# Nanobody design against a secreted protein from Pseudomonadota

Target, a secreted protein from Pseudomonadota (possibly one domain of it): MIRLAHILVMAVVTSATSSIAERSQSPARLNTPDVCPDQPPEPEWMREMGPRDAHKRLLIQQIYRAESMQRIVEAQSCECATRYPPWDAAEAEYRDRYATGEYWDIVEATSESRRLANELRKIAKPICEAAGNW

Starting nanobody (both chains numbered sequentially): QVQLQESGGGLVQAGGSLRLSCAKSGRSFVYLLIGWFRQAPGKEREFVAAIDIVDGSINYADSVKGRFTILRDKGMNTAYLQMNSLEPEDTAVYYCAASRSTSVAISEFLFWGQGTQVTVSS

Structure prediction before any mutation:
Amino acid sequence: MIRLAHILVMAVVTSATSSIAERSQSPARLNTPDVCPDQPPEPEWMREMGPRDAHKRLLIQQIYRAESMQRIVEAQSCECATRYPPWDAAEAEYRDRYATGEYWDIVEATSESRRLANELRKIAKPICEAAGNW
Amino acid sequence: QVQLQESGGGLVQAGGSLRLSCAKSGRSFVYLLIGWFRQAPGKEREFVAAIDIVDGSINYADSVKGRFTILRDKGMNTAYLQMNSLEPEDTAVYYCAASRSTSVAISEFLFWGQGTQVTVSS
């Protein structure tokens, strides 16, 4: 709407003012190295899991994602340290609740963790978009 | 380990008011529903109120509708129970609890506080 009105006056002063107004800082893109360069890497023991344990690795990744979304909702902010916490809590939840589970229990837990993350994402996404960190 | 903690309990005269608070303690955890249960002496623990942190929908037990109000902090990870028009029958230990589902069934609540005593005298 406002873009339709900006042209009327700019013909006199070669658009310098319009260029300045349009060069507002764009929000940083999510998951780029430049935005959050200090993201904790996935723990080495998880990265070294073989194919027989791929379902366990996937579960821990979804637990981590759900934790990330919960932290953003709790903080009402989307700083890098909030969005990308240490892996310790996800590892502990896996160890405490799922490590002794059967294959099917782990698959079901993955579906639950994904669902929780997706529900919390409804709140977390707007917060992170406003912060330029989505 | 205890991951929720209640406060605000105590002794109050019938007709009075109390506000209970629920704060997270210990290791963080993921939930969608936070609320309150209570257990009177010799009775089963029963549902009081809960709020869905995503869509804000609220459920109350019939016995407390119109007298109790569940409220959230700005942080969306703490809850309050405003209890008005208290009756002796409201005497109980009140528990903060959280669930990963949107069902208010007690079996769905995985995270519990230690409880806070509310005593309503005649």
């Amino acid at each position: 709407m406002i873009r339709l009105a900006h042209i009327l006056v700019m013909a006199v002063v070669t658009s310098a003012t319009s260029s300045i107004a349009e060069r507002s800082q764009s929000p940083a893109r999510l998951n780029t190295p430049d935005v959050c360069p200090d993201q904790p890497p996935e723990p080495e023991w998880m990265r070294e899991m073989g194919p027989r344990d791929a379902h366990k690795r996937l579960l821990i990744q979804q637990i981590y994602r759900a934790e990330s979304m919960q932290r953003i909702v709790e903080a009402q902010s989307c700083e890098c340290a909030t969005r990308y916490p240490p892996w310790d809590a996800a590892e502990a939840e896996y160890r405490d609740r799922y490590a002794t589970g059967e294959y099917w229990d782990i698959v079901e837990a993955t579906s639950e963790s994904r669902r929780l993350a997706n529900e919390l994402r409804k709140i977390a996404k707007p917060i992170c978009e406003a912060a330029g960190n989505w | 380990q205890v991951q929720l903690q209640e406060s605000g309990g105590g002794l109050v005269q019938a007709g009075g008011s109390l506000r209970l608070s629920c704060a997270k303690s210990g290791r963080s955890f993921v939930y969608l529903l936070i609320g309150w249960f209570r257990q009177a002496p010799g009775k089963e623990r029963e549902f009081v109120a809960a709020i869905d942190i995503v869509d804000g929908s609220i459920n109350y037990a019939d016995s407390v509708k119109g007298r109790f109000t569940i409220l959230r902090d700005k942080g969306m990870n703490t809850a309050y129970l405003q209890m008005n028009s208290l009756e002796p029958e409201d005497t109980a230990v009140y528990y903060c609890a959280a669930s990963r589902s949107t069902s208010v069934a007690i079996s769905e609540f995985l995270f519990w506080g230690q409880g806070t005593q509310v005593t309503v005298s005649s």

All structures and binding outcomes here were computed, and none was measured.

Candidate 1. The binder's CDR2 was mutated from I to V at position 53 and V to Y at position 54. The calculation strongly disfavored the pair. I53 had grazed target Q70 and L120, and V54 target E119 and I123. The mutant could not be placed reliably on the target, so contacts offered no explanation.

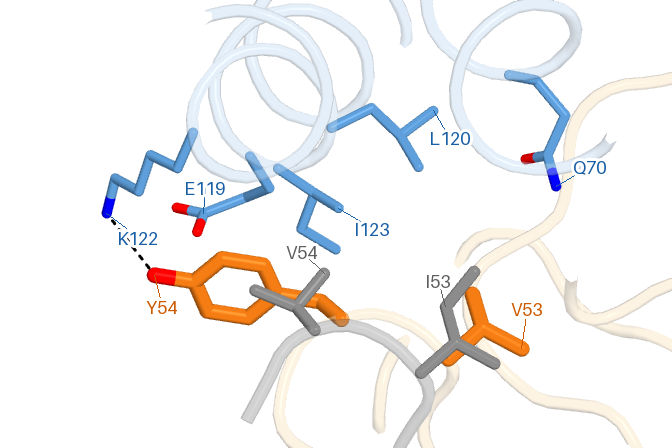
I to V at 53 and V to Y at 54 near target Q70, E119, L120 and I123, with old side chains gray, new ones orange and target residues blue. Dashes in these pictures mark polar contacts in a single prediction; the text follows the consensus of the predictions, so the two can differ.

Candidate 2. Y to R at position 31 (CDR1) and R to L at position 100 (CDR3) were predicted to diminish binding sharply. Y31 had rested on target Q70 and hydrogen-bonded to it through the backbone. R100 had formed a salt bridge with target E93, hydrogen-bonded to Y98 and R115, and lain against L116. Leucine cannot form a salt bridge, but with no dependable pose, the loss could not be apportioned.

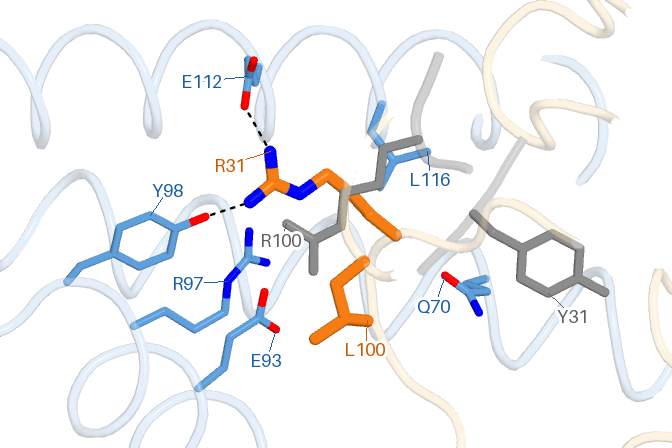
Y to R at 31 and R to L at 100, with target Q70, E93, Y98 and L116.

Candidate 3. With L to I at position 32 (CDR1) and R to V at position 100, the modelled interface deteriorated. I32 kept leucine's contacts with target L116 and L120 but lost E119. V100 retained only target L116, suggesting that hydrophobic contact alone could not replace arginine's salt bridge and hydrogen bonds.

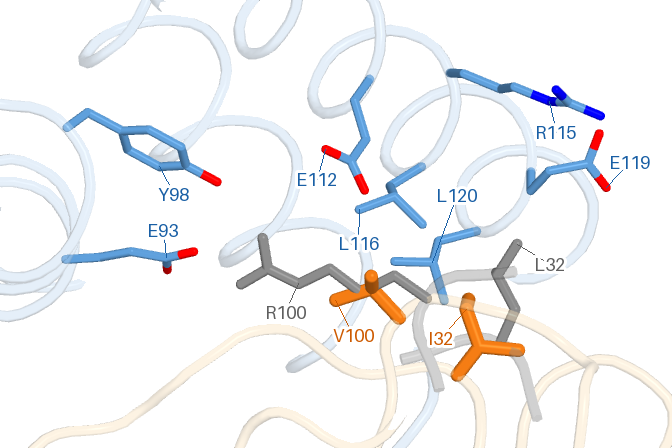
L to I at 32 and R to V at 100, with target E93, L116, E119 and L120.

Candidate 4. V to L at position 30 and Y to F at position 31, both in CDR1, were heavily disfavored by the calculation. L30 added target Q70 to valine's partners, A66 and L116. However, F31 lost the backbone hydrogen bond to Q70 and only brushed that residue, while binder L32 left target L120. The loop may have been displaced, a cost that a new backbone bond from binder F29 to Q70 did not offset.

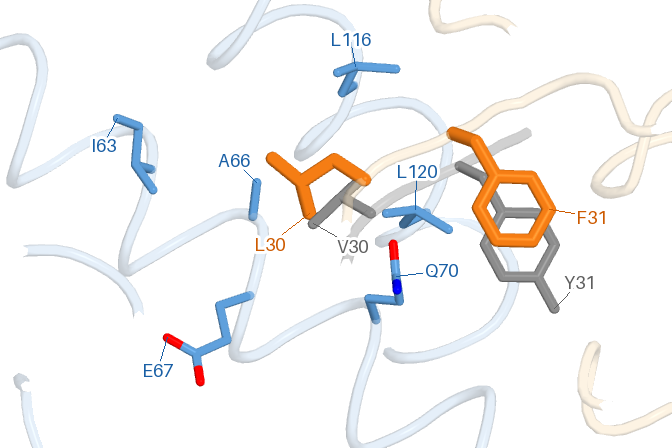
V to L at 30 and Y to F at 31, with target A66, Q70, L116 and L120.

Candidate 5. I to V at position 34 (CDR1) and I to T at position 58 (CDR2) left predicted binding essentially unchanged. Neither position touched the target consistently, before or after. The starting design remained the running best.

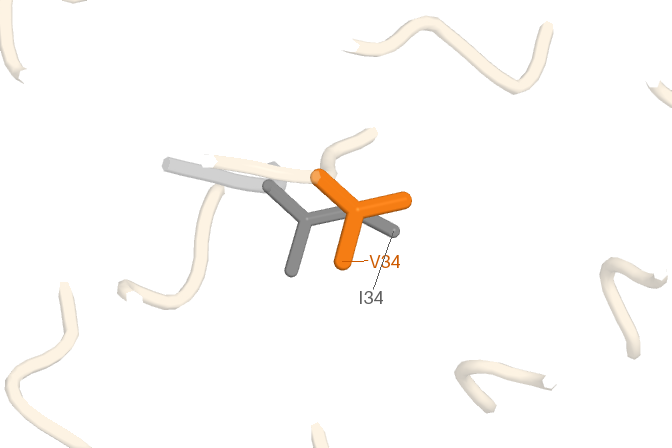
I to V at 34, with no target residue near enough to be drawn.

Candidate 6. S to Y at position 28 and F to L at position 29, both in CDR1, were predicted to boost binding. S28 had made no lasting contact, whereas Y28 lay against target I63, E67 and E93 and hydrogen-bonded to the I63 backbone. Position 29 still only skimmed target Q70, so the new ring was the likelier contributor. Binder R27 switched its salt bridge from target D96 to D88, and R100 lost its bond to target Y98. This became the running best.

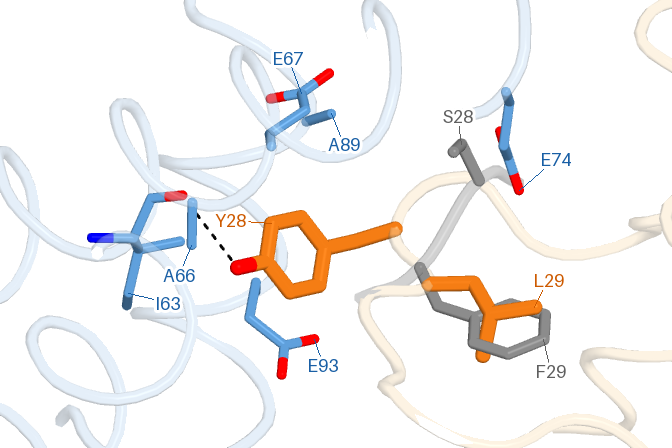
S to Y at 28 and F to L at 29, with target I63, E67 and E93.

Candidate 7. V to L at position 30 was combined with F to Q at position 111 (CDR3), and the modelled interface deteriorated greatly. L30 traded target L116 for E67, and binder Y28 lost its hydrogen bond to target I63. Q111 gave up phenylalanine's faint contact with target R97. Leucine may again have unsettled CDR1, though its effect was not isolated.

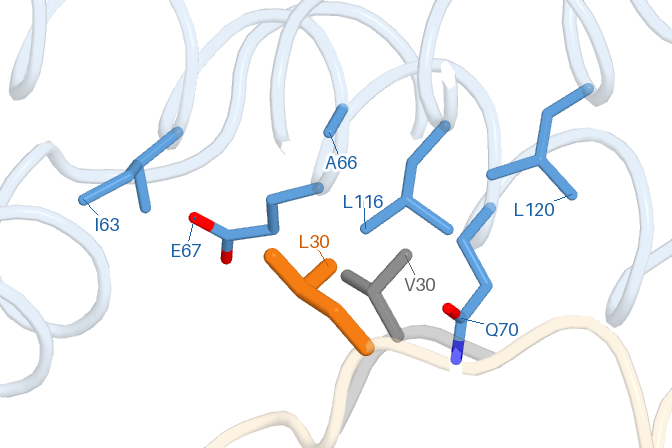
V to L at 30, with target I63, A66, E67, Q70 and L116.

Candidate 8. R to K at position 27 (CDR1) and I to L at position 53 were about neutral in the calculation. Lysine preserved the positive charge, the salt bridge to target D88 and the contact with A89. L53 exchanged packing against target L120 for glancing contacts with Q70, V73 and I123. Neither mutation was kept.

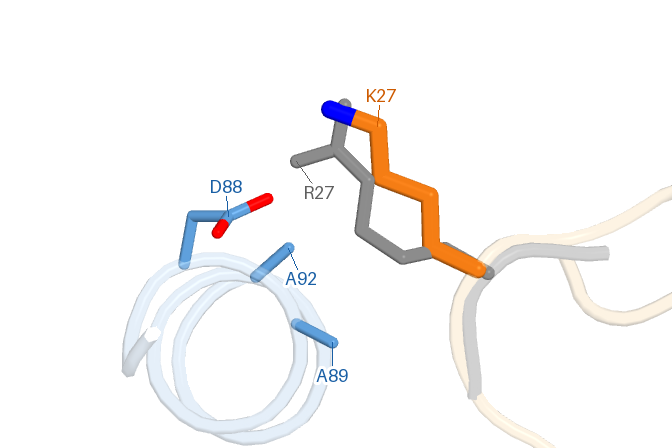
R to K at 27, with target D88, A89 and A92.

Candidate 9. L to W at position 29 and V to Q at position 30 were predicted to diminish binding markedly. W29 hardly reached target Q70, despite its size. Q30 kept valine's contacts and added target E67, but binder Y28 lost both its packing and its hydrogen bond with target I63. The larger side chains plausibly pushed their neighbour out of place.

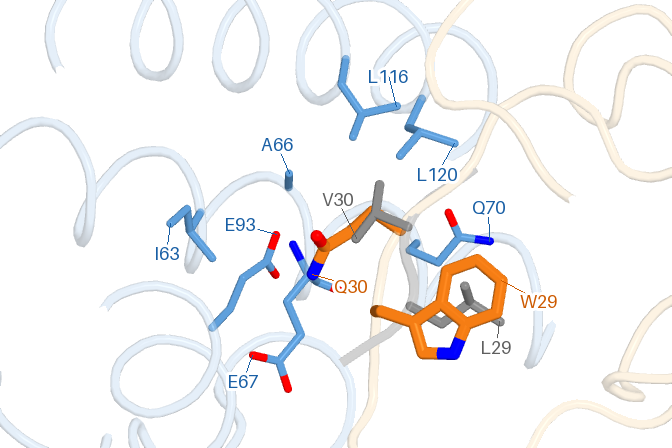
L to W at 29 and V to Q at 30, with target I63, A66, E67 and Q70.

Candidate 10. With Y to F at position 28 and L to R at position 32, the modelled interface improved. The pose shifted: F28 left target I63 and E93 to lie along E67, Q70, R71 and E74, whose long side chains can offer a ring their nonpolar stems. R32 kept only target L116 of leucine's three partners. Binder V30 left target L116, and I53 left L120, while R27 returned from target D88 to D96 and gained contact with A92 and E93. Neither mutation could be credited alone, and both entered the new running best.

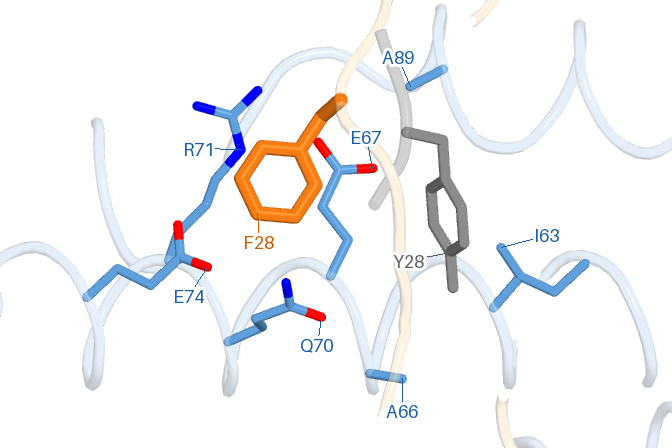
Y to F at 28, with target I63, E67, Q70, R71 and E74.

Candidate 11. R to K at position 27 and R to Y at position 32 were strongly disfavored by the calculation. R27 had bridged both target E93 and D96, whereas K27 bridged only D88. Y32, like arginine, touched target L116. Lysine had been tolerated when D88 was the partner, so arginine's broader charged head may matter specifically for spanning two acids. Losing the charge at 32 could also have contributed.

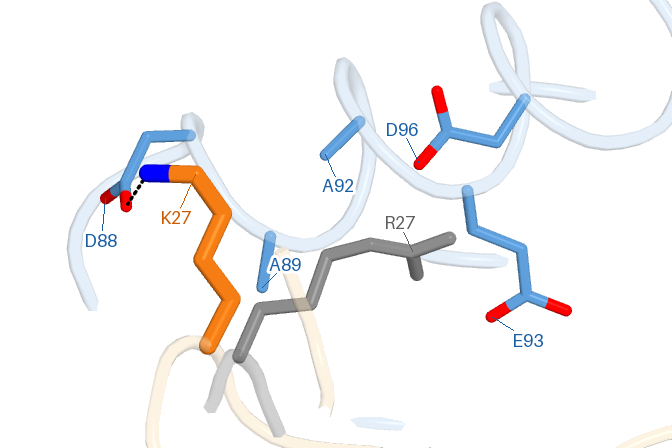
R to K at 27, with target D88, E93 and D96.

Candidate 12. R to T at position 100 and S to K at position 101 (CDR3) were predicted to diminish binding. The short threonine lost arginine's salt bridge to target E93 and its packing against E112 and L116. K101 pressed on E112 more firmly than serine had, but formed no salt bridge. Moving the positive charge one place along apparently did not compensate.

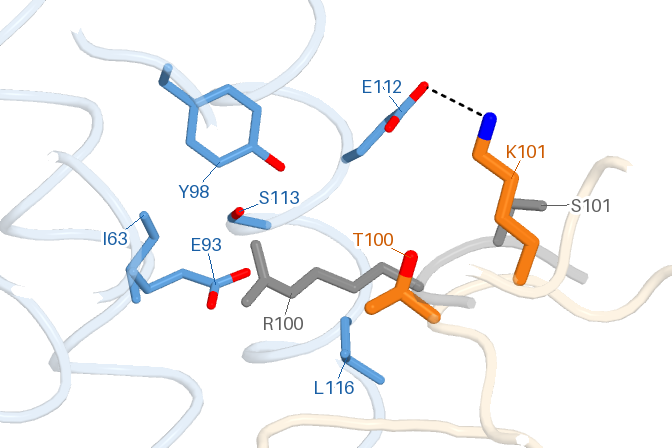
R to T at 100 and S to K at 101, with target E93, E112 and L116.

Candidate 13. After Y to K at position 31 and I to S at position 53, the modelled interface deteriorated severely. K31 kept the backbone hydrogen bond to target Q70 and gained a salt bridge with E74. Yet neither new side chain packed against Q70 as its predecessor had, and binder L29 lost its own backbone bond to that residue. Enclosing Q70 seemed to matter more than adding a charge pair.

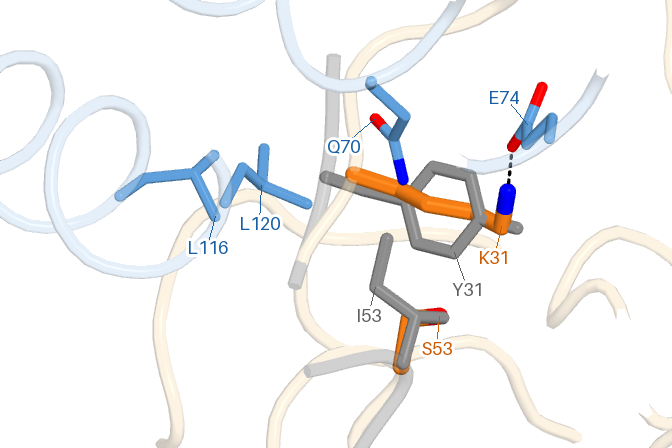
Y to K at 31 and I to S at 53, with target Q70 and E74.

Candidate 14. F to Y at position 28 and I to V at position 53 made little difference to predicted binding. Y28 retained target E67 and R71 but not Q70 or E74. Contacts from binder positions 29, 31 and 53 to Q70 also thinned, so the contacts did not explain the even result, and the running best stayed. Valine's tolerance here cast suspicion on Y54 in candidate 1, although the background differed.

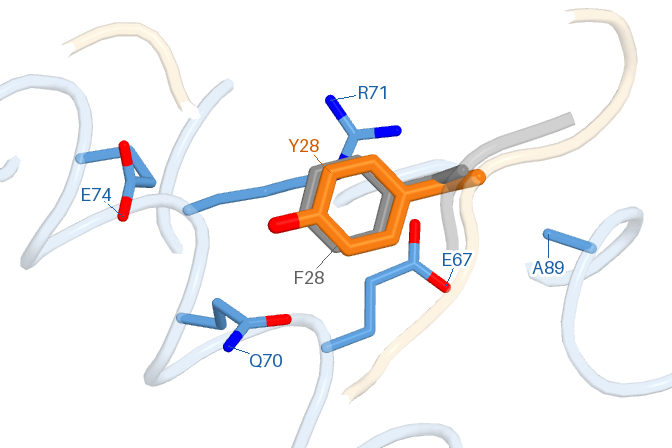
F to Y at 28, with target E67, Q70, R71 and E74.

Candidate 15. F to S at position 28 and L to F at position 29 restored two starting residues, and predicted binding fell steeply. F29 kept the backbone hydrogen bond to target Q70, but S28 only grazed E67 and A89. New hydrogen bonds from binder Y31 to target E74 and from R100 to target Y98 apparently could not make up for the missing ring.

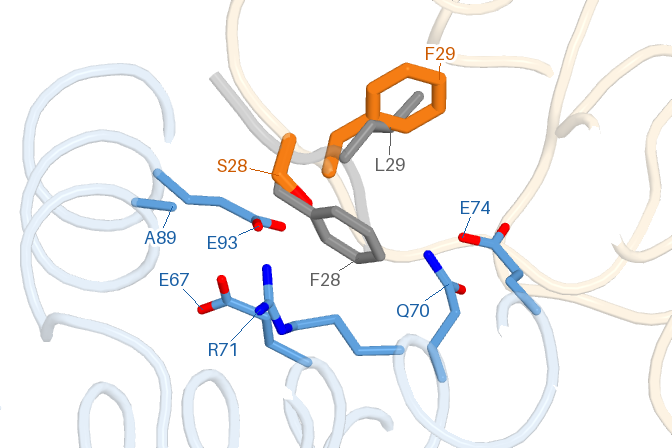
F to S at 28 and L to F at 29, with target E67, Q70, R71 and E74.

Candidate 10 was the overall best, with a confidently modelled interface and far better predicted binding than the start. It carried S to F at position 28, F to L at position 29 and L to R at position 32.

Final sequence: QVQLQESGGGLVQAGGSLRLSCAKSGRFLVYRLIGWFRQAPGKEREFVAAIDIVDGSINYADSVKGRFTILRDKGMNTAYLQMNSLEPEDTAVYYCAASRSTSVAISEFLFWGQGTQVTVSS

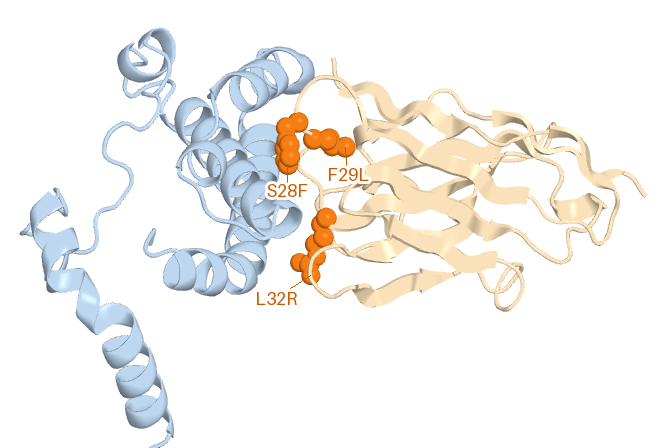
The final complex, with the target pale blue, the binder pale orange and side chains differing from the start as orange spheres.

Mutations always came in pairs, so single-position preferences remain inferences. The predictions favored an interface carried mainly by CDR1, with an aromatic ring (F or Y) at binder position 28 against the target helix bearing E67 and R71. They favored compact V30 beside target A66, and Y31 and L29 holding target Q70 through backbone hydrogen bonds. They also favored arginines facing the target's acids: R27 at E93 and D96, and R100 at E93, with its long stem against E112 and L116. Binder R32 on target L116 belonged to the best combination, without a clear role of its own.

In support, binder V54 lay against target E119 and L120, and L110 and F111 against target R97, while position 53 accepted I, L or V. The predictions argued against serine at 28, larger side chains at 30, replacing Y31, uncharged residues at 100, and gaining a charge pair at the expense of packing around target Q70.